# A helical minibinder against a DUF2383 domain

A tryptophan sat in the middle of the site, on a helical face shared with phenylalanines and isoleucines and edged with charged residues. The target was a DUF2383 domain-containing protein from Sphingobacterium, and the binder was a 92-residue miniprotein that met it with helices 1 and 3. All structures here were predicted, and every judgment of binding was computed from them, not measured.

The target: MENVDKKIDIVNQAVEINNDRIKGYEKAVEIAGESNLRELQALFRQYIDQSRQFIIELSPYLEQFGEEPTEETKFSGKIFRIWMDIKSAMSPSINQAILECCEKGEDEFKETYKKLLSECLDDYQDLIDLLQNQLAIAMEAHQHIKELRDL

The starting binder: SSEDALLEELSDLMDQLLDAIRRSRDSDDEDAEENAEALKRLAKRVLKMIDRYLDSSDGGDMSDEDVHDERRLMREMRPFLREMQERLDEHQ

Predicted structure:
């Protein structure tokens, strides 16, 4: 029973950071649209779809216990999204401001997934494999964001 | 909790700061001085809230300051807000 509660808690935290990633990129799409940065919008929508797919993959770990994926986000995620708006409004290079914030968001996603993996018990191997695969995909997105920021 | 109340107040102040930034960018010359003063006040209040939050830990770190998402974000925000205040002061 305690083991099951821990697994559910890990999965809910993974869903929560994906909700934050989705809302973060939705904010980035909004700001990029105001500046007619269509190629960035398309990339950000691709990453939104990544996190939506991650949540779909996580959902079976909750559904077997009659639970639904949380729609909640971290409170730090709310402050982060307001900060992205502020930074973009102050910046002469809006695309640079957006990409800097997205890089920080992807770093936070990476650190959260590493933390969750460190909390997994040995008998969580299927969940460990899933989280490792999702992390690997997100790290590719993180690297791409860094490359765009550094141009 | 008192931390949640602080973070909610910070969120509200940051929304107000964003609105003030947008008004300043959209304003004509007649409103420029008033908008600049509003920006200075709000940026100072946000910085003060950030400093309160960061100082609220009693110097005995809970584990590692890098594991607290809110603290990392606030340390990132602080230098940008200070830079904004410096730019606003250049016109005085």
């Amino acid at each position: 029973m305690e083991n099951v509660d821990k697994k559910i808690d890990i999965v809910n935290q993974a869903v929560e950071i994906n909700n934050d990633r989705i809302k973060g990129y939705e904010k980035a799409v909004e700001i990029a649209g105001e500046s007619n940065l269509r190629e960035l919008q398309a990339l950000f929508r691709q990453y939104i779809d990544q996190s939506r797919q991650f949540i779909i993959e996580l959902s079976p770990y909750l559904e077997q216990f009659g639970e639904e994926p949380t729609e909640e986000t971290k409170f730090s995620g709310k402050i982060f999204r307001i900060w992205m708006d502020i930074k973009s409004a102050m910046s002469p290079s809006i695309n640079q401001a957006i990409l800097e914030c997205c890089e920080k968001g992807e770093d936070e996603f990476k650190e959260t997934y590493k933390k969750l993996l460190s909390e997994c018990l040995d008998d969580y191997q299927d969940l460990i494999d899933l989280l490792q695969n999702q992390l690997a995909i997100a790290m590719e997105a993180h690297q791409h964001i860094k490359e765009l920021r550094d141009l | 909790s008192s931390e949640d109340a602080l973070l909610e107040e910070l969120s509200d102040l940051m929304d107000q700061l964003l609105d003030a930034i947008r008004r300043s960018r959209d304003s004509d010359d007649e409103d420029a001085e008033e908008n600049a003063e509003a920006l200075k006040r709000l940026a100072k209040r946000v910085l003060k809230m950030i400093d309160r939050y960061l100082d609220s830990s009693d110097g005995g770190d809970m584990s590692d300051e890098d594991v607290h998402d809110e603290r990392r974000l606030m340390r990132e925000m602080r230098p940008f807000l200070r830079e904004m205040q410096e730019r606003l002061d250049e016109h005085q």

Each design was made from the baseline, meaning the best binder so far, and compared with it. Changes always refer to the binder.

## The hydrophobic patch and its edges

We began with M14F/L17E/D69E/F80E. In the binder, Met14 lay across the target's Ile79, Ile82, Trp83 and Ile86, while Leu17 grazed Ile86. Binder Asp69 paired with the target's Lys74, and binder Phe80 rested against its Trp83 and Lys87.

Predicted binding strength was far lower than for the baseline. The pose shifted, Phe14 lost the target's Ile79 and Trp83, and Glu69 lost the salt bridge but stayed near the like-charged target Glu108. Glu80 did pair with the target's Lys87, but the disturbed hydrophobic packing probably outweighed that.

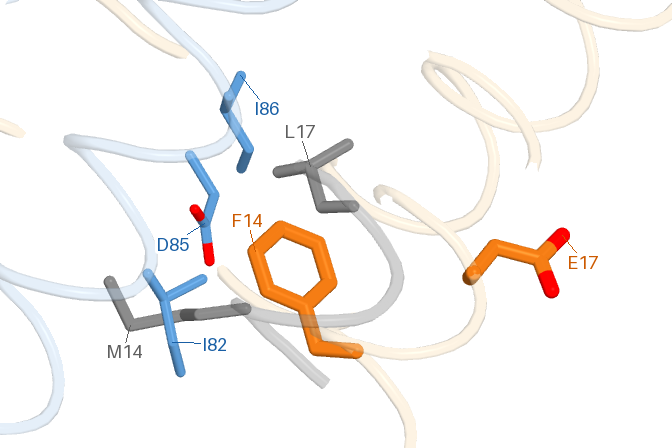
M14F and L17E near target Ile82, Asp85 and Ile86, with the old binder laid onto the new pose, old side chains gray, new ones orange and target residues blue. In every panel, a dashed line is a polar contact in that particular model; the description keeps to bonds found in a majority of the models.

Next came E65L, at a glutamate with no steady hold on the target. With this change, the predicted association seemed to hold. The leucine found no partner either, so the baseline stayed.

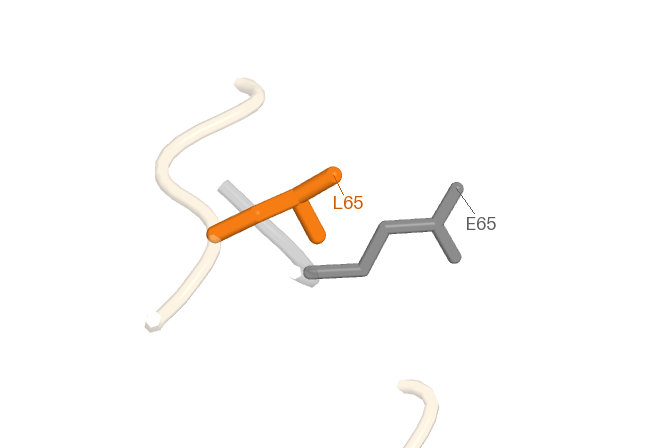
E65L, with the old binder laid onto the new pose and no target residue close enough to draw.

D69F replaced the aspartate that paired with the target's Lys74 but also sat against its Glu108. The modelled interaction gained strength, and this became the baseline. Phe69 leaned on the target's Phe80 and Glu108. Removing a repulsion and covering an aromatic ring was probably worth more than the lost salt bridge.

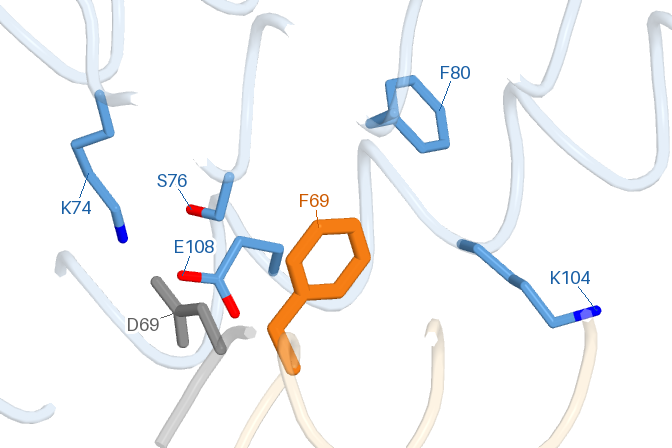
D69F among target Lys74, Ser76, Phe80, Lys104 and Glu108.

The R22L variant replaced an arginine that formed a salt bridge with the target's Asp85. It was predicted to be neither a stronger nor a weaker binder, and was not kept. Leu22 only brushed the target's Ala89, so the bridge apparently contributed little.

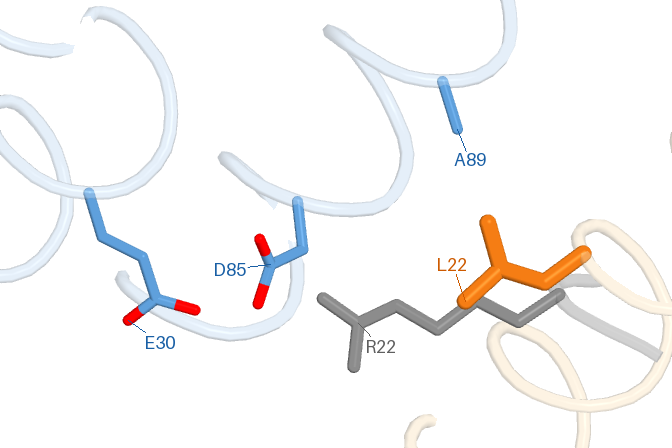
R22L with target Glu30, Asp85 and Ala89.

## Around the target's Ile79 and Phe80

In L18A/F69K/M74L, the binder's Leu18 had covered target Asp85 and Ile86, Phe69 had met target Phe80 and Glu108, and Met74 had skimmed target Ile79. Together, the changes hurt predicted binding badly. Lys69 paired with the target's Glu108 and Leu74 settled against its Ile79, but Ala18 no longer reached Ile86, and position 69 let go of the target's Phe80. Again, a new salt bridge seemed a poor trade for hydrophobic contact.

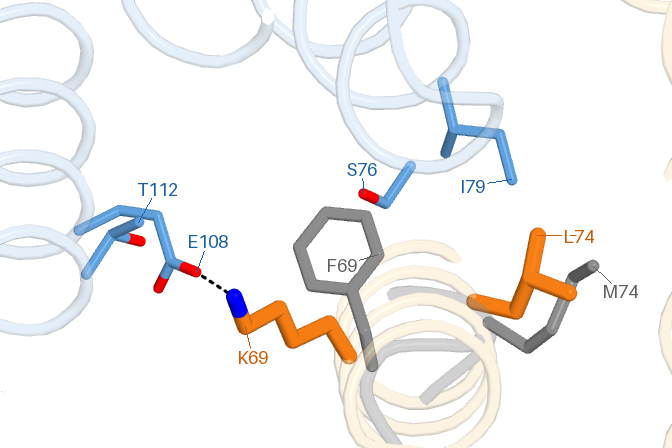
F69K and M74L near target Ser76, Ile79, Glu108 and Thr112, with the old binder laid onto the new pose.

Then came E8P/L73Q/E76R/F80L. Binder Glu8 touched the target's Phe75, and Leu73 nestled among its Ile79, Phe80 and Trp83. Binder Glu76 paired with the target's Lys87, and binder Phe80 lay against its Trp83 and Met90.

Computed binding strength fell far below the baseline's, and the binder could not be placed reliably. With no contacts to read, chemistry could only suggest causes: proline in a helix, a polar group in the hydrophobic patch, and arginine facing lysines.

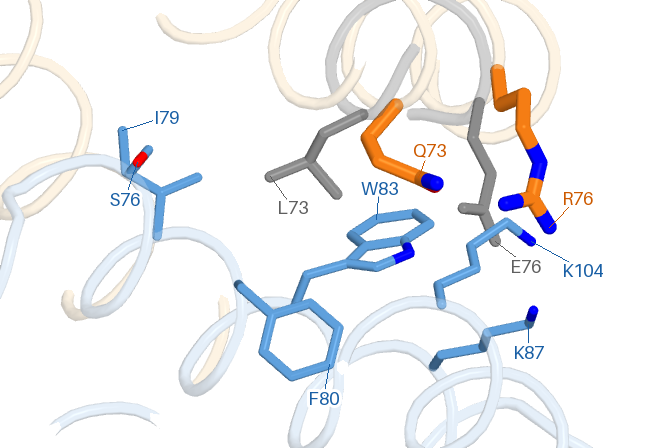
L73Q and E76R laid onto the earlier pose, near target Ile79, Phe80, Trp83, Lys87 and Lys104.

L7M changed a leucine that lay against the target's Phe75 and Ile79. The modelled association seemed unchanged, and the baseline stayed. Methionine kept both partners, apparently an even swap of nonpolar side chains.

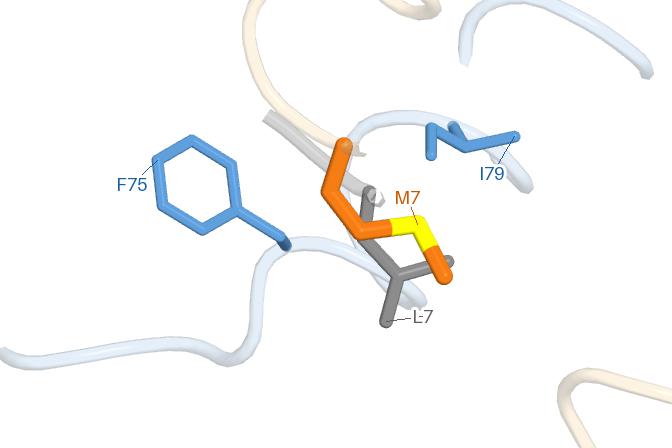
L7M beside target Phe75 and Ile79.

L7I/L73A/R87L altered that same leucine, the binder's Leu73 among target Ile79, Phe80 and Trp83, and an arginine that grazed target Met90. The predicted interaction lost much of its strength. The pose moved, Ile7 lost the target's Phe75, Leu87 found no partner, and Ala73 kept only a faint touch on target Ile79. A gap left by the small alanine was a plausible cause, though it was not tested alone.

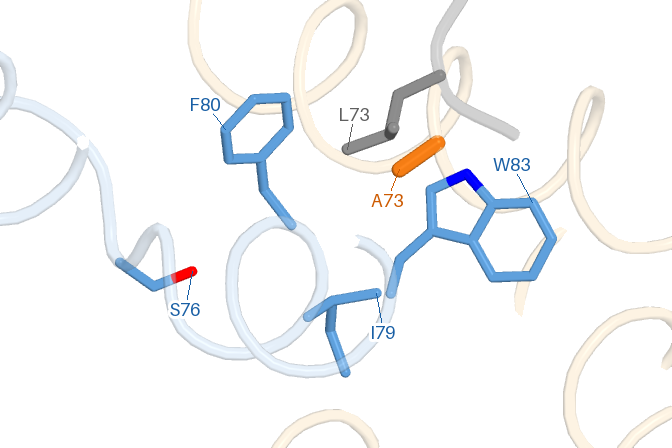
L73A facing target Ser76, Ile79, Phe80 and Trp83.

## Helix 1 and the middle of helix 3

The E8R/L10F/S11A variant changed a cluster on helix 1. Glu8 had touched the target's Phe75, Leu10 had met its Ile79, and Ser11 had brushed its Ile79 and Ile82. The variant was predicted to be the stronger binder and became the baseline. Arg8 and Ala11 both met the target's Phe75, while Phe10 lay against its Ile79. More nonpolar surface here probably helped, though no single change could take the credit.

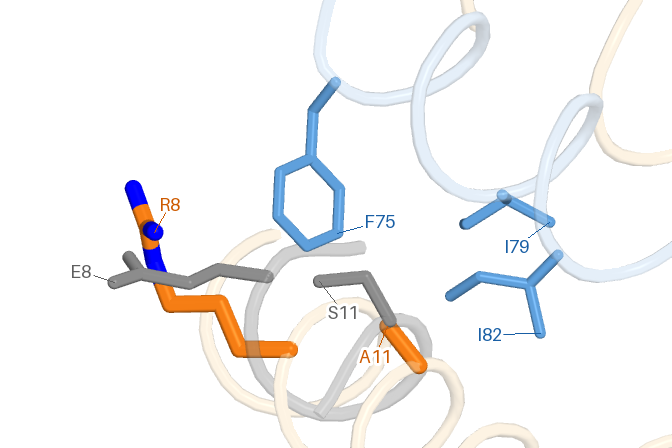
S11A and E8R near target Phe75, Ile79 and Ile82.

Binding was next computed for R25K, at an arginine in light contact with the target's Ala89. The change neither helped nor hurt the prediction, and was dropped. Lys25 hydrogen-bonded to the backbone of that alanine, suggesting that either basic residue suited this edge.

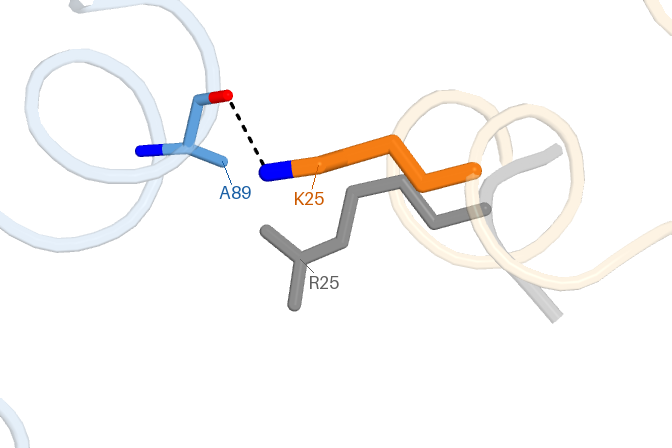
R25K beside target Ala89.

In F10Q/R72K/L73E/L81H, binder Phe10 had covered the target's Ile79, Arg72 had paired with its Asp107 and Glu108, and Leu73 had rested on its Phe80. Binder Leu81 had no steady partner.

Predicted binding strength was far below the baseline's. Gln10 lost contact, Lys72 kept only the target's Asp107, and Glu73 and His81 merely skimmed the surface. Polar groups at positions 10 and 73 probably could not replace the lost nonpolar packing.

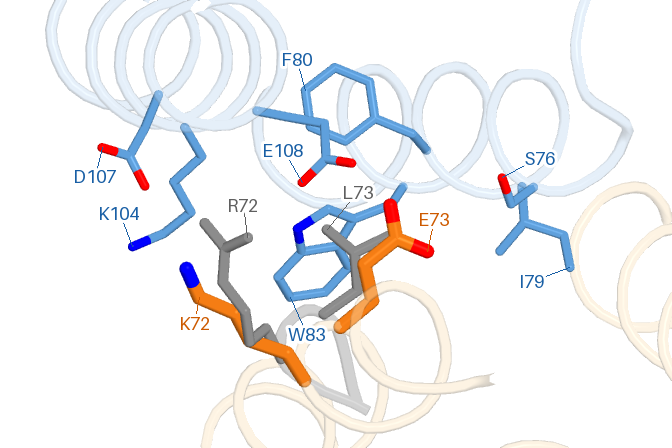
L73E and R72K near target Ile79, Phe80, Trp83, Asp107 and Glu108.

L7F/A11F/M77E changed two residues touching the target's Phe75, along with a methionine lying against its Trp83. The modelled association deteriorated sharply. Both new rings missed Phe75, with Phe7 meeting the target's Ile79 and Phe11 its Lys78 and Ile82. Glu77 hydrogen-bonded to the target's Trp83 and paired with its Lys87 and Lys104. The rings may have been too bulky, or the charge costly to bury.

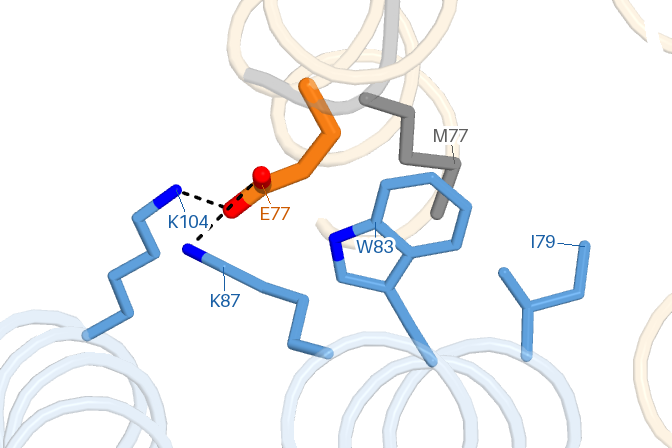
M77E among target Ile79, Trp83, Lys87 and Lys104.

F10P replaced only the ring covering the target's Ile79. The predicted interaction lost strength against the baseline. Pro10 hardly reached that isoleucine, and since proline lacks the backbone hydrogen that a helix uses for bonding, it may also have distorted helix 1.

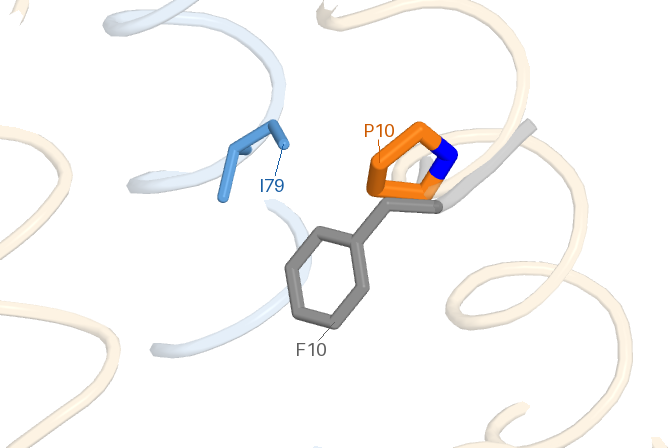
F10P beside target Ile79.

## The rim and the target's aromatic residues

The D66S variant changed an aspartate paired with the target's Lys74. It was computed to bind neither more strongly nor more weakly, and was set aside. Ser66 made no lasting contact, so this salt bridge too appeared dispensable.

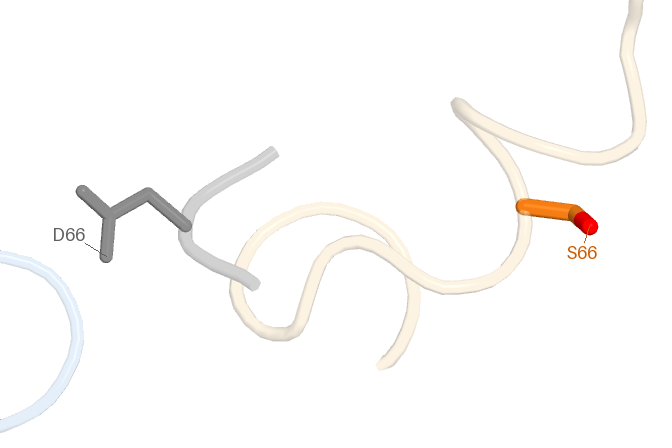
D66S, with the old binder laid onto the new pose and no target residue within drawing range.

N35A changed an asparagine on helix 2 that had no steady target contact. It neither helped nor hurt predicted binding, and the baseline stayed. Ala35 also lay outside the interface, which likely explained the result.

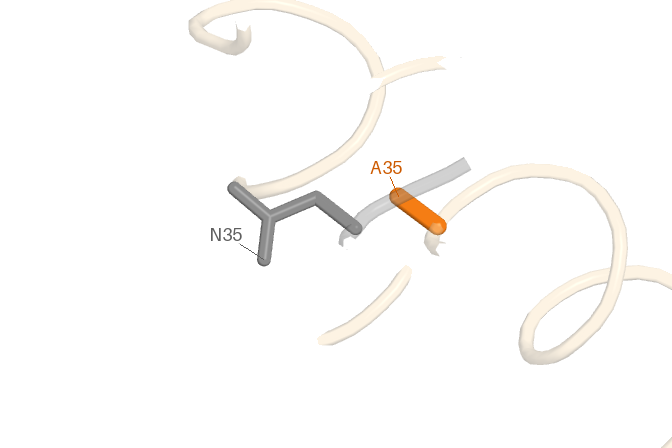
N35A, with no target residue near enough to show.

For R8F/F10P/E65K/M84L, binder Arg8 had touched the target's Phe75, Phe10 its Ile79 and Met84 its Met90, while Glu65 now paired with its Lys74. Modelled binding strength was far lower than for the baseline. Leu84 kept its partner, but Phe8 and Lys65 had none, and Pro10 only grazed the target's Ile79. The proline alone had produced a smaller predicted loss, so the other changes probably added to it.

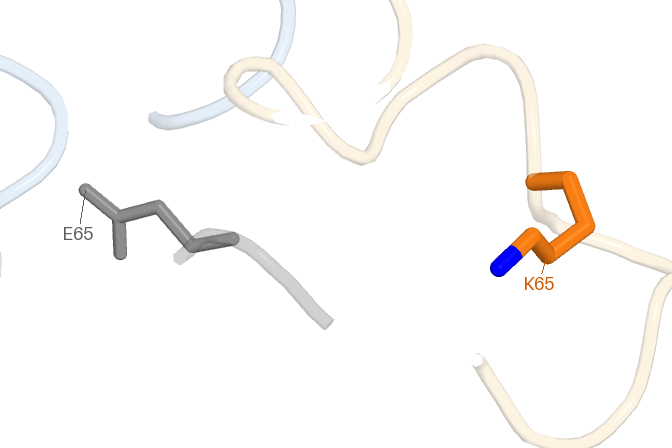
E65K, with the old binder laid onto the new pose and no target residue close enough to appear.

In L7A/A11L/R72F/F80M, binder Leu7 and Ala11 had both touched the target's Phe75. Arg72 had paired with the target's Asp107 and Glu108, and binder Phe80 had rested against its Trp83, Lys87 and Met90.

The predicted association improved, giving a new baseline. Ala7 kept the target's Phe75, while Leu11 spread across its Phe75, Lys78 and Ile79. Phe72 traded salt bridges for the target's Phe80 and Trp83, and Met80 retained its Trp83 and Lys87. Fuller coverage of the aromatic residues was a likely reason, although the changes were not separated.

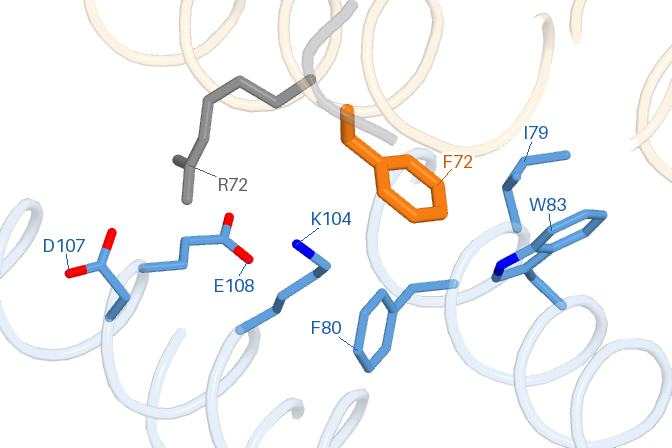
R72F near target Phe80, Trp83, Asp107 and Glu108.

F10L/L42T/M84K changed the ring now spanning the target's Phe75 and Ile79, a helix 2 leucine outside the interface, and a methionine brushing the target's Met90. The modelled interaction lost strength. Thr42 made no contact, Lys84 lay against the target's Met90, and Leu10 kept its Ile79 but lost Phe75. That lost contact may have mattered, as may a more polar residue at 42 or 84.

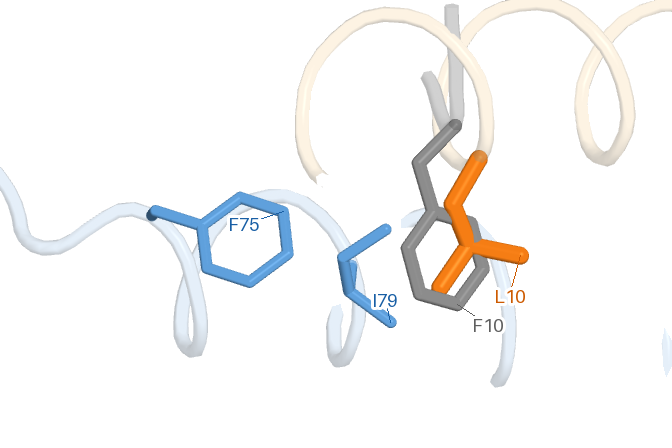
F10L beside target Phe75 and Ile79.

## The whole interface

The best design was the one produced by L7A/A11L/R72F/F80M. It carried L7A/E8R/L10F/S11L/D69F/R72F/F80M relative to the start and was predicted to bind far better, with a confidently modelled interface.

Its sequence: SSEDALAREFLDLMDQLLDAIRRSRDSDDEDAEENAEALKRLAKRVLKMIDRYLDSSDGGDMSDEDVHFERFLMREMRPMLREMQERLDEHQ

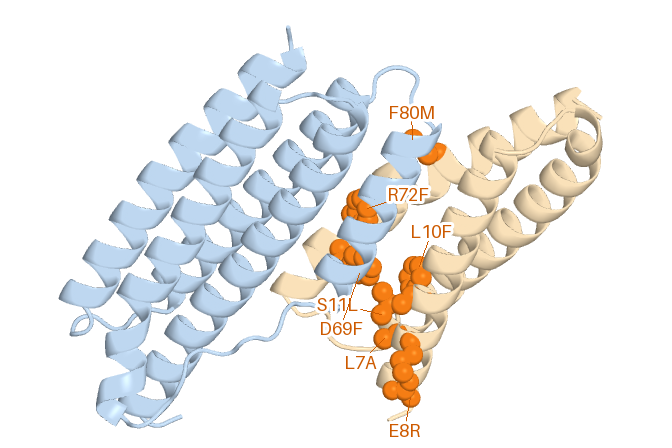
The final complex, with the target pale blue, the binder pale orange and side chains that differ from the start as orange spheres.

The predictions favored broad nonpolar cover of the target's Phe75, Ile79, Phe80 and Trp83. On binder helix 1, that meant phenylalanine at 10 and leucine at 11, with alanine sufficient at 7. Binder Met14, Leu17, Leu18 and Ile21 continued the cover toward the target's Ile82, Ile86 and Met90.

On helix 3, the predictions favored phenylalanine at 69, the only improvement traced to a single change. The best design also set Phe72, Met77, Met80 and Leu81 around the target's tryptophan, with Glu76 pairing with the target's Lys87 and Lys104. It kept Leu73, whose smaller or polar replacements appeared only in designs with large predicted losses.

The binder's salt bridges at 22 and 66 seemed optional. The predictions argued against proline in helix 1 and, less directly, against polar or charged residues at 10, 73 and 77, or any trade of hydrophobic packing for a new salt bridge.